Tuning a helical minibinder against a Corynebacterium DUF1963 protein

The target was a DUF1963 domain-containing protein from Corynebacterium, and the sequence used may be just one domain of it.

Target sequence: MGNELEGLLFYGSFQHPYQLETQVSVFFNGDPDELLQRRIYPDCAVRVFTHEPSAEGSDTRFTCDYLNLTSIESGDEEGLIIVGQPEMIQEEEYYTDALDRDGWEFLMQIDEAGYPDDLATTYPFFYGALYLYWKPESGEVTAGYWQCS

The binding site was built largely from loops. On the target, an acidic patch (E87, D111, D117) lay near the aromatic pair F126 and Y127. The site continued across W146 and the final residues, C148 and S149, to a helical stretch carrying D33 and L36.

The binder was a 93-residue miniprotein that met this surface with its first and fourth helices.

Starting binder sequence: SRKYVFSRKQRKRIRMVLLFLKEVVEEEVDSEEAEYLAEKLGDFAEIFGKDEDEFSEEVIDELKEVLEKLIEILKGVDKFAVFAIKKLLKLFQ

Folding the sequences together gives this model.
């Protein structure tokens, strides 16, 4: 984990939908131009890490300046976390071409329209959604793409 | 005439984008046209905030016109806002 987080901002941490002891932590590039230009796997400005939950579960030292989304339970908000099949905002085939070629499967969608209305004033994906993919055999998770209206 | 239908989630998304664009225009452009367009964005945000999922072609065409003018005002000023407007316009194709 040395310099892997350099230049990244913490987005949130979410329970893995199929490996309940695993957290999926999401970071994005703090440079808006990078986030805008690098939107689609394998060149996505979003980084994803899997890990065990913290034993404390309430360490806020790195989240005091960002949203702590781990307190929003999966499936309890109006469509914040979507599993099974992605709900596309823009229906373009080029979003998934490289993921399909490299053998990735859809894992989960984090949909910013599902957050409470007053949780934050802005969101990195412009009230859109982030789509995560994984390889079930290894447990490896990657950022697929993000979309907005 | 064509009718547009948007889910509750998509209407919320559109509304929030329109309110974001209103803020950007008000903060980044100082002209009478920009003030008018920002007011129109607020009016449309209210329309999408109502509990109605069906929209007339006339309403959507008026919104598209506003968005197209905003691209001209904001290009060279805020590339992220222009990106967001272009994505929003694709929903109305």
């Amino acid at each position: 984990m040395g310099n892997e987080l350099e230049g990244l901002l913490f987005y949130g941490s979410f329970q893995h939908p199929y490996q309940l002891e695993t957290q999926v932590s999401v970071f994005f590039n703090g440079d808006p131009d990078e986030l805008l230009q690098r939107r689609i796997y394998p060149d996505c400005a979003v980084r994803v890490f899997t890990h065990e939950p913290s034993a404390e579960g309430s360490d806020t030292r790195f989240t005091c300046d960002y949203l702590n989304l781990t307190s929003i339970e999966s499936g309890d908000e109006e469509g914040l976390i979507i599993v099974g099949q992605p709900e596309m905002i823009q229906e373009e085939e080029y979003y998934t071409d490289a993921l399909d070629r490299d053998g990735w499967e859809f894992l989960m969608q984090i949909d910013e329209a599902g957050y409470p209305d007053d949780l934050a004033t802005t969101y990195p994906f412009f009230y859109g959604a982030l789509y995560l993919y994984w390889k079930p055999e290894s447990g490896e998770v990657t950022a697929g793409y993000w979309q907005c209206s | 005439s064509r009718k547009y239908v948007f889910s509750r989630k998509q209407r919320k998304r559109i509304r929030m984008v329109l309110l974001f664009l209103k803020e950007v225009v008000e903060e980044e452009v100082d002209s009478e046209e920009a003030e008018y367009l920002a007011e129109k964005l607020g009016d449309f945000a209210e329309i999408f905030g109502k509990d109605e999922d069906e929209f007339s072609e006339e309403v959507i065409d008026e919104l598209k016109e506003v968005l197209e003018k905003l691209i001209e005002i904001l290009k060279g000023v805020d590339k992220f806002a222009v990106f967001a407007i272009k994505k929003l316009l694709k929903l109305f194709q």

In helix 1, the binder's K9, K12 and R13 faced the acidic patch, while M16 and F20 rested against the aromatic pair. Helix 4 covered the rest of the site with residues running from K79 to L91.

All structures here were computed, and each outcome came from comparing predicted interfaces, with nothing measured in the lab. At every step, a script made one edit to the incumbent, the leading design at that point.

Step 1. The edit F80M, in the binder's helix 4, was favored by the calculation. The phenylalanine had rested against target L36 and F126, and methionine kept those contacts while also reaching target P32. A flexible hydrophobic chain may fit this nonpolar patch more easily than a rigid ring. Elsewhere, binder R13 came into contact with target S149, and binder Q10 lost its hydrogen bond to that serine. The F80M design became the incumbent.

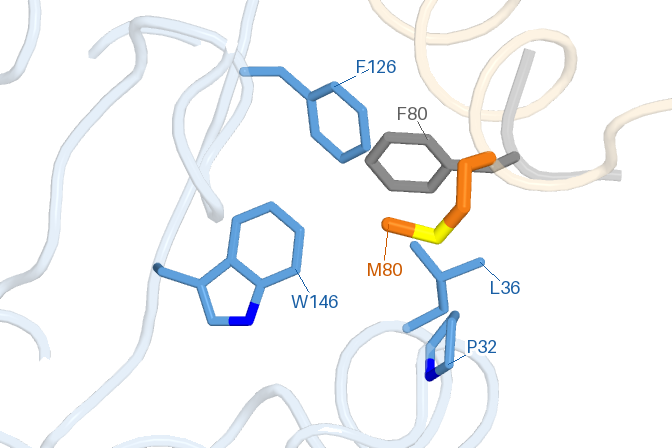
F80M with target P32, L36, F126 and W146, showing the old side chain in gray, the new one in orange and the target's residues in blue. These views use one predicted model apiece and draw its polar contacts as dashes; the text goes by what most predictions agree on, which may be fewer bonds.

Step 2. Predicted affinity decreased with K79W, one position earlier in the same helix. The lysine had formed a salt bridge with target D33 and lain against both D33 and L36. Tryptophan only grazed L36, and the binder's neighboring M80 lost its own contact with that leucine. The ring apparently gave up a charge pair without finding a hydrophobic surface in return, and K79 stayed.

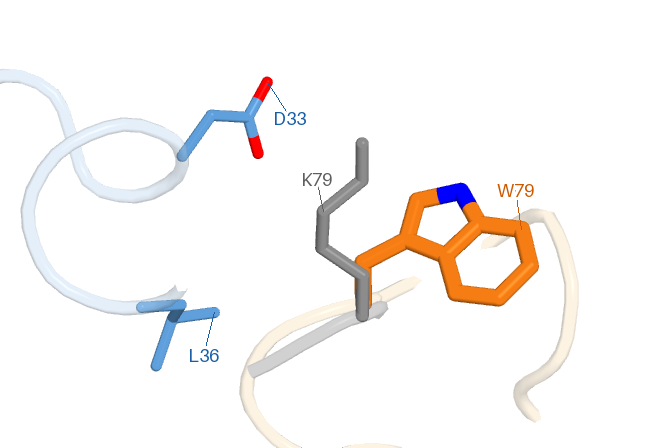
K79W beside target D33 and L36.

Step 3. In helix 1, E23F was predicted to be neutral. The glutamate had only brushed target T121, and the phenylalanine made no consistent contact with the target. The position probably lay too far toward the rim of the interface for a larger, more hydrophobic side chain to matter. The edit was not kept.

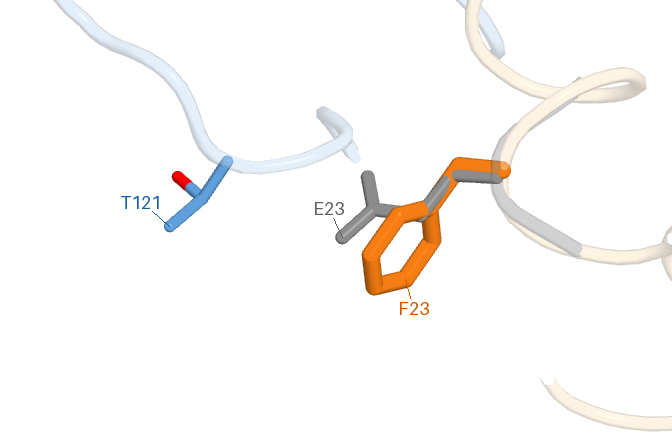
E23F near target T121.

Step 4. R13N, also in helix 1, was predicted to be severely damaging. The arginine had formed a salt bridge with target D111, hydrogen-bonded to the backbone of target Y127, and fitted against target I89, Y127 and S149. With asparagine, the binder could not be placed reliably, so there were no new contacts to interpret. A short, neutral amide presumably could not replace arginine's combination of reach and charge, and the incumbent stood.

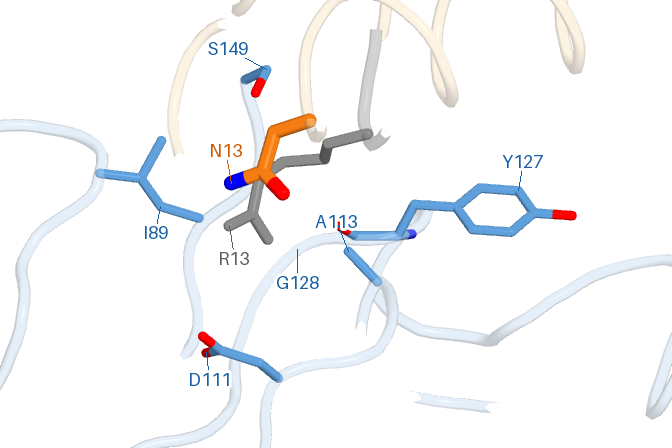
R13N with target I89, D111, A113, Y127, G128 and S149.

Step 5. One helical turn further along, V17T was predicted to be tolerated, with no real gain or loss. Valine had touched target Y127, whereas threonine made only glancing contact with target F126 and S149. The two side chains are similar in size and branching, and the valine's contact seems to have been a minor one. V17 was retained.

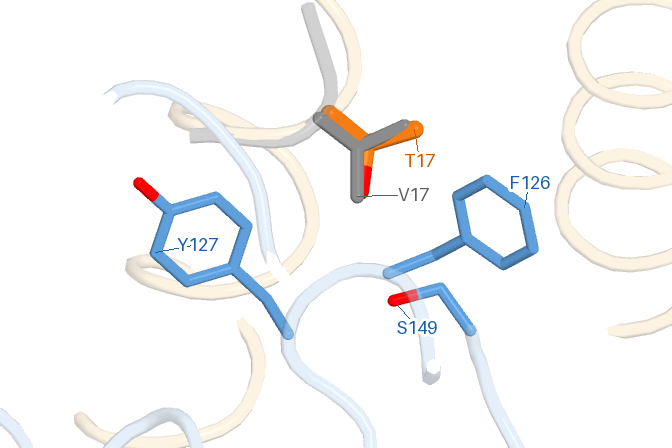
V17T among target F126, Y127 and S149.

Step 6. The calculation strongly disfavored K9I, near the start of helix 1. Lysine had made salt bridges with target E87 and D111, donated a hydrogen bond to the backbone of target G79, and lain against target D111 and A113. Isoleucine merely skimmed target E78 and A113. Contacts from binder R13 to target S149 and from binder K87 to target Q90 also disappeared. A short, branched hydrocarbon probably had neither the reach nor the polarity to engage this acidic surface, and the edit was dropped.

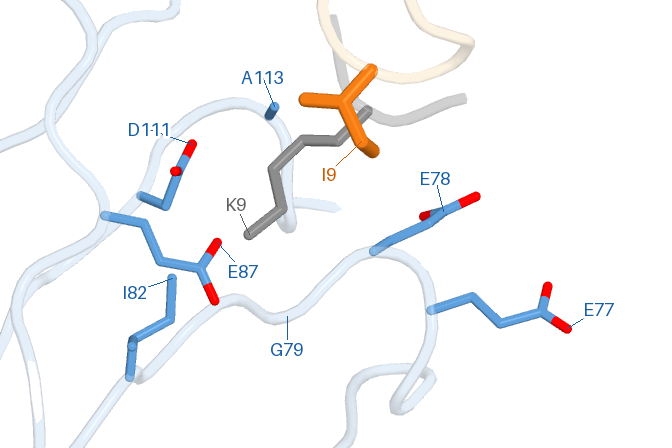
K9I facing target E78, G79, E87, D111 and A113.

Step 7. L88V, in helix 4, left predicted affinity essentially unchanged. Both leucine and valine sat against target S149 and made a backbone-to-backbone hydrogen bond with it. Such a bond does not directly involve the side chain, which may explain why a smaller one did about as well. The incumbent kept L88.

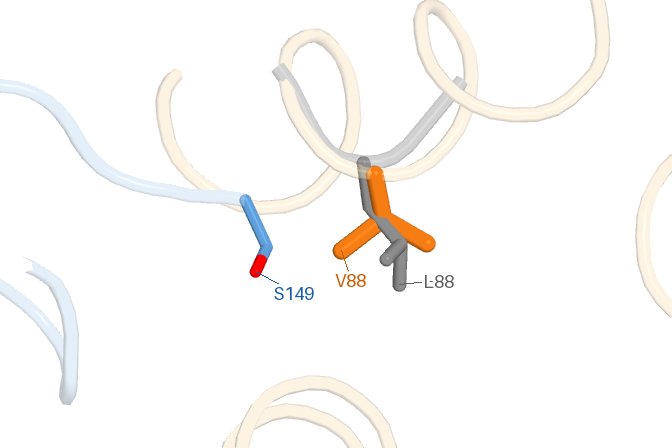
L88V next to target S149.

Step 8. Near the end of helix 4, L91E was expected to hurt substantially. Leucine had made only light contact with target I89, Q90 and S149, and glutamate settled against S149. Binder R13 gained a hydrogen bond to the backbone of target G128 but lost contact with S149, and the backbone of binder K87 lost its hydrogen bond to target Q90. These shifts did not obviously account for so large a drop. The position may prefer a nonpolar residue, with a negative charge especially unwelcome near an acidic target. L91 stayed.

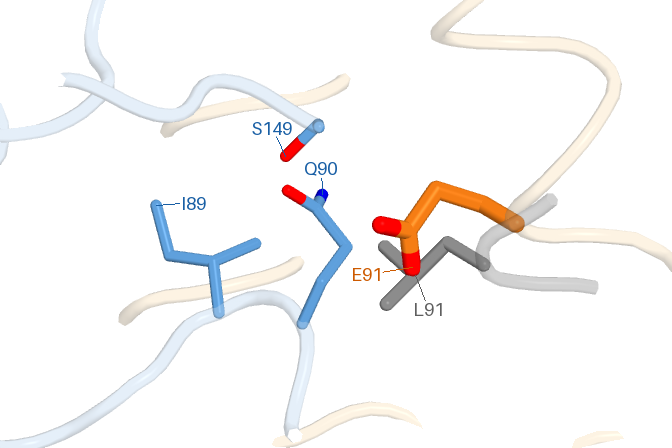
L91E with target I89, Q90 and S149.

Step 9. Predicted affinity fell sharply with R13G, which yielded no trustworthy model of the complex. Glycine removed the entire side chain that had linked helix 1 to target D111 and the backbone of Y127. It also tends to destabilize helices, so this edit alone could not separate lost contacts from a weakened helix. It was discarded.

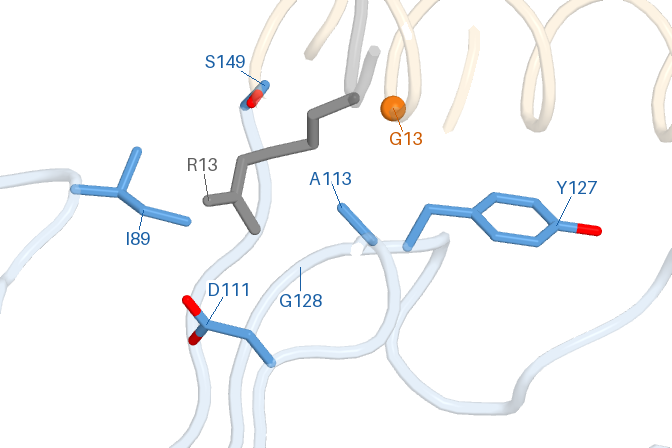
R13G with target I89, D111, Y127 and S149.

Step 10. R13A was predicted to be highly deleterious, and the binder's position on the target was again uncertain. Alanine suits a helix well, but its methyl group cannot supply arginine's salt bridge to target D111 or its hydrogen bond to target Y127. That pointed to the missing side chain, more than helix stability, as the likely problem. The incumbent was unchanged.

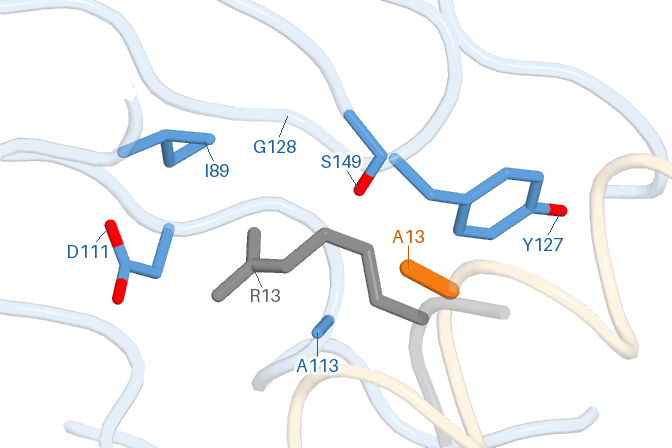
R13A with target I89, D111, Y127 and S149.

Step 11. R13Y was heavily disfavored by the calculation and gave no dependable binding geometry. Tyrosine offered bulk and a hydroxyl group, but no positive charge to pair with target D111. Taken together, the substitutions suggested that the site called for arginine's long, flexible chain and charged, hydrogen-bonding tip, and that size alone was insufficient. R13 remained.

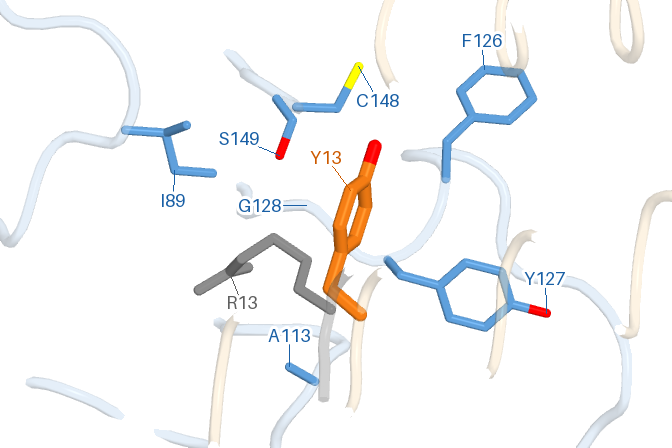
R13Y with target I89, F126, Y127, C148 and S149.

Step 12. Predicted affinity increased with K87Q, in helix 4. The lysine had formed a salt bridge with target E93, but it also sat close to the positive charge of target R39. Glutamine kept the contact with target C148 and the hydrogen bond from its backbone to target Q90, while shedding both charge interactions. Relief from repulsion plausibly outweighed the lost salt bridge, as well as a lost contact between binder R13 and target S149. The new incumbent carried F80M and K87Q.

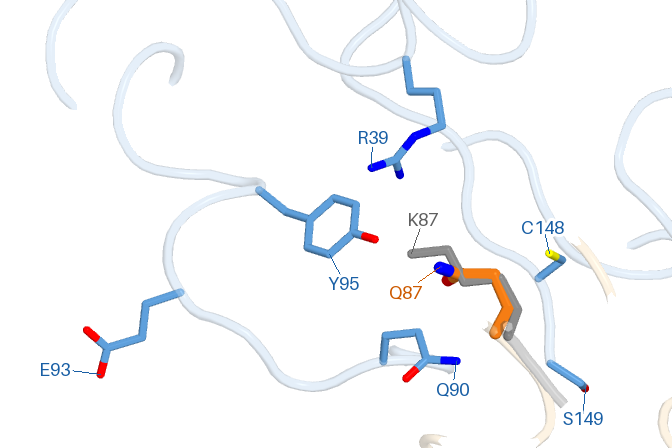
K87Q with target R39, Q90, E93 and C148.

Step 13. L91N was predicted to be deleterious. In this incumbent the leucine rested against target S149, which asparagine hardly reached. Other contacts shifted in both directions: binder R13 gained a hydrogen bond to the backbone of target G128 but no longer lay against target Y127, and binder Q87 lost its bond to target Q90. Since a neutral polar residue had now fared poorly as well as an acidic one, leucine's nonpolar character seemed to matter. The edit was set aside.

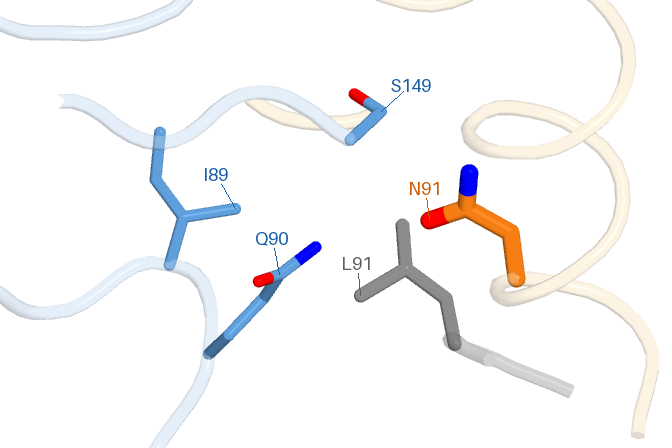
L91N with target I89, Q90 and S149.

Step 14. The calculation disfavored A84R, in the middle of helix 4. Alanine had sat against target F126, and arginine kept that contact while adding a hydrogen bond to the F126 backbone. Binder K12 gained contacts too. However, binder F20 lost touch with F126, M80 lost target P32, and L88 lost its backbone hydrogen bond to target S149. The larger side chain may have displaced its neighbors, costing more than the new bond was worth. A84 was kept.

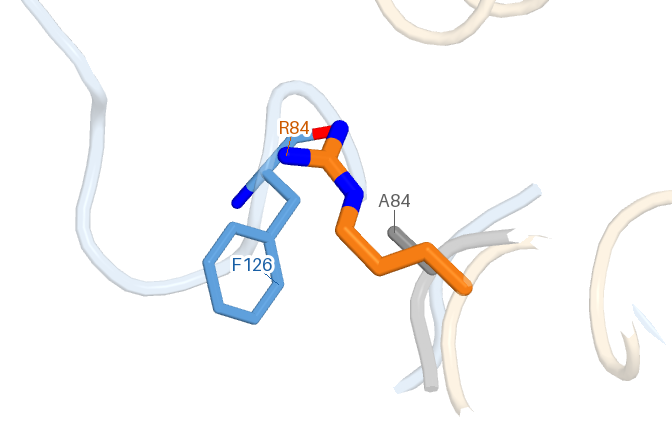
A84R against target F126.

Step 15. In helix 1, F20R was predicted to be beneficial. Phenylalanine had contacted only target F126, whereas arginine lay along target T122, F126 and Y127 and hydrogen-bonded to T122. Binder V17 and L21 also met F126, and M80 reached target L35, although K12 lost some contact with target A113. Arginine probably suited this spot because its long chain could cover the aromatic rings while its tip found a polar partner. F20R joined F80M and K87Q in the incumbent.

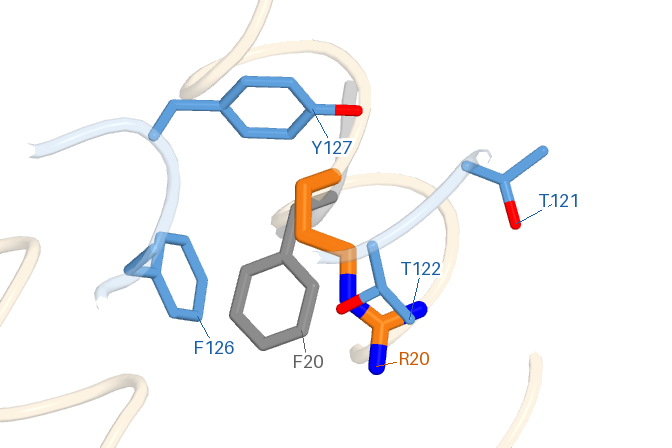
F20R with target T121, T122, F126 and Y127.

Step 16. K9W was predicted to be neutral. Lysine's salt bridges to target E87 and D111 disappeared, along with its hydrogen bond to target G79. In their place, tryptophan lay against target E78 and D111, and binder M16 gained a contact with target A113. The broad ring may have made up for the lost polar interactions through surface contact, which isoleucine had not managed in an earlier incumbent. A positive charge therefore did not appear essential here, but with no gain, K9 stayed.

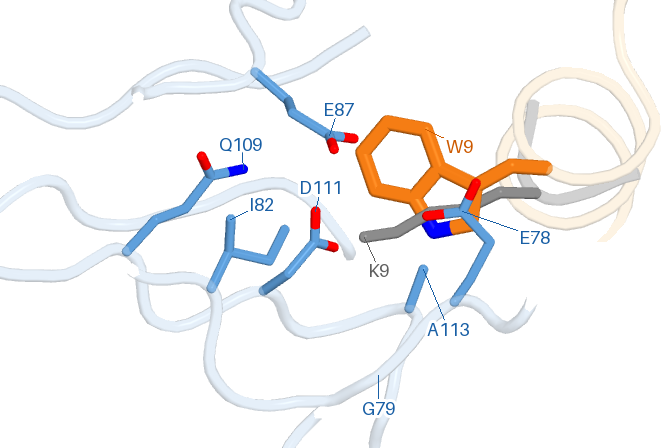
K9W with target E78, G79, E87 and D111.

Step 17. A84F was expected to hurt. Phenylalanine extended beyond alanine's contact with target F126 to reach target W146 and C148. Meanwhile, binder R20 lost its hydrogen bond to target T122, and binder M80 lost contact with target L35 and F126. As with arginine at this position, local gains came with losses nearby, suggesting that there was room for only a small side chain. The edit was not adopted.

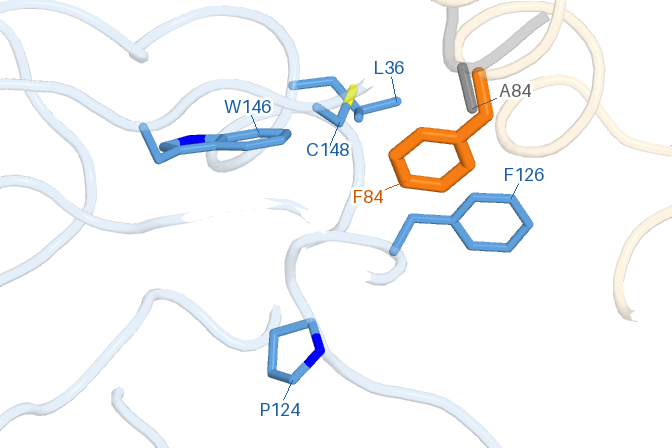
A84F with target L36, P124, F126, W146 and C148.

Step 18. L88F made little difference to predicted affinity. Like the leucine, phenylalanine rested against target S149, and it also made a backbone-to-backbone hydrogen bond that this incumbent lacked. Binder R20 lost its bond to target T122, and M80 its contact with target F126, so the changes may have offset one another. Both a smaller and a larger hydrophobic residue had been accommodated here, and L88 was left in place.

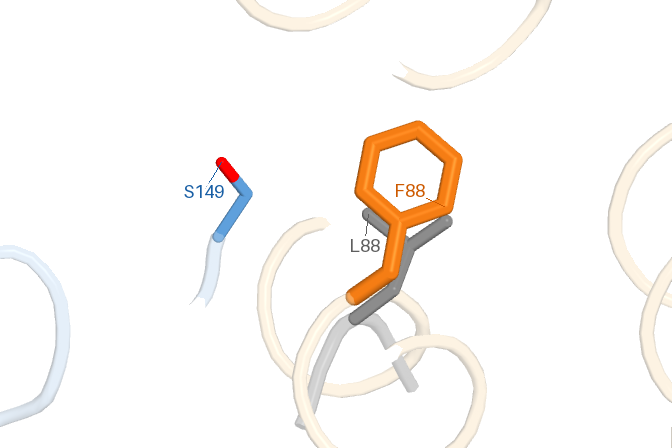
L88F next to target S149.

The best design overall was the incumbent from step 15, carrying F20R, F80M and K87Q. The calculation favored it over the starting binder by a large margin, and its interface was predicted with confidence.

Final binder sequence: SRKYVFSRKQRKRIRMVLLRLKEVVEEEVDSEEAEYLAEKLGDFAEIFGKDEDEFSEEVIDELKEVLEKLIEILKGVDKMAVFAIKQLLKLFQ

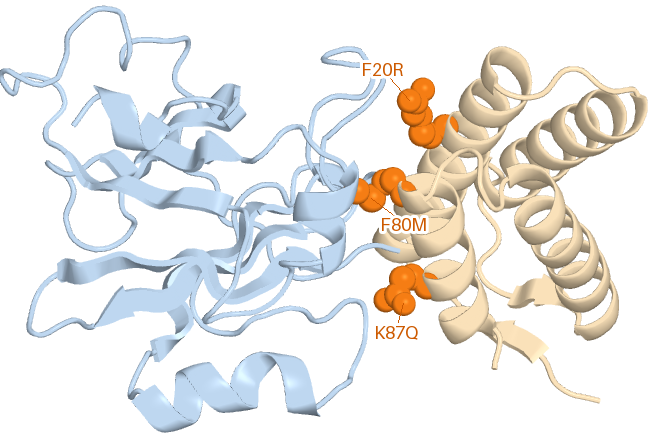
The whole final complex, with the target in pale blue, the binder in pale orange and the side chains that differ from the start as orange spheres.

On helix 1, the predictions favored arginine at binder position 13 above all, pairing with target D111 and hydrogen-bonding to the backbone of target Y127. Every replacement tried there was predicted to be severely damaging. Position 9 needed a side chain able to engage the acidic patch, with lysine or tryptophan serving about equally well. At position 20, arginine was preferred to phenylalanine for spanning target T122, F126 and Y127.

On helix 4, the calculation favored lysine at position 79 opposite target D33, methionine at 80 against target L36 and F126, and a small alanine at 84. It also preferred neutral glutamine at 87 near target R39, and nonpolar leucine at 91 beside target S149. Binder positions 17, 23 and 88 tolerated the substitutions tried, without benefit.

The predictions argued against losing the binder's R13, placing isoleucine at 9 or tryptophan at 79, adding bulk at 84, keeping a positive charge at 87, or making 91 polar, especially with an acidic side chain.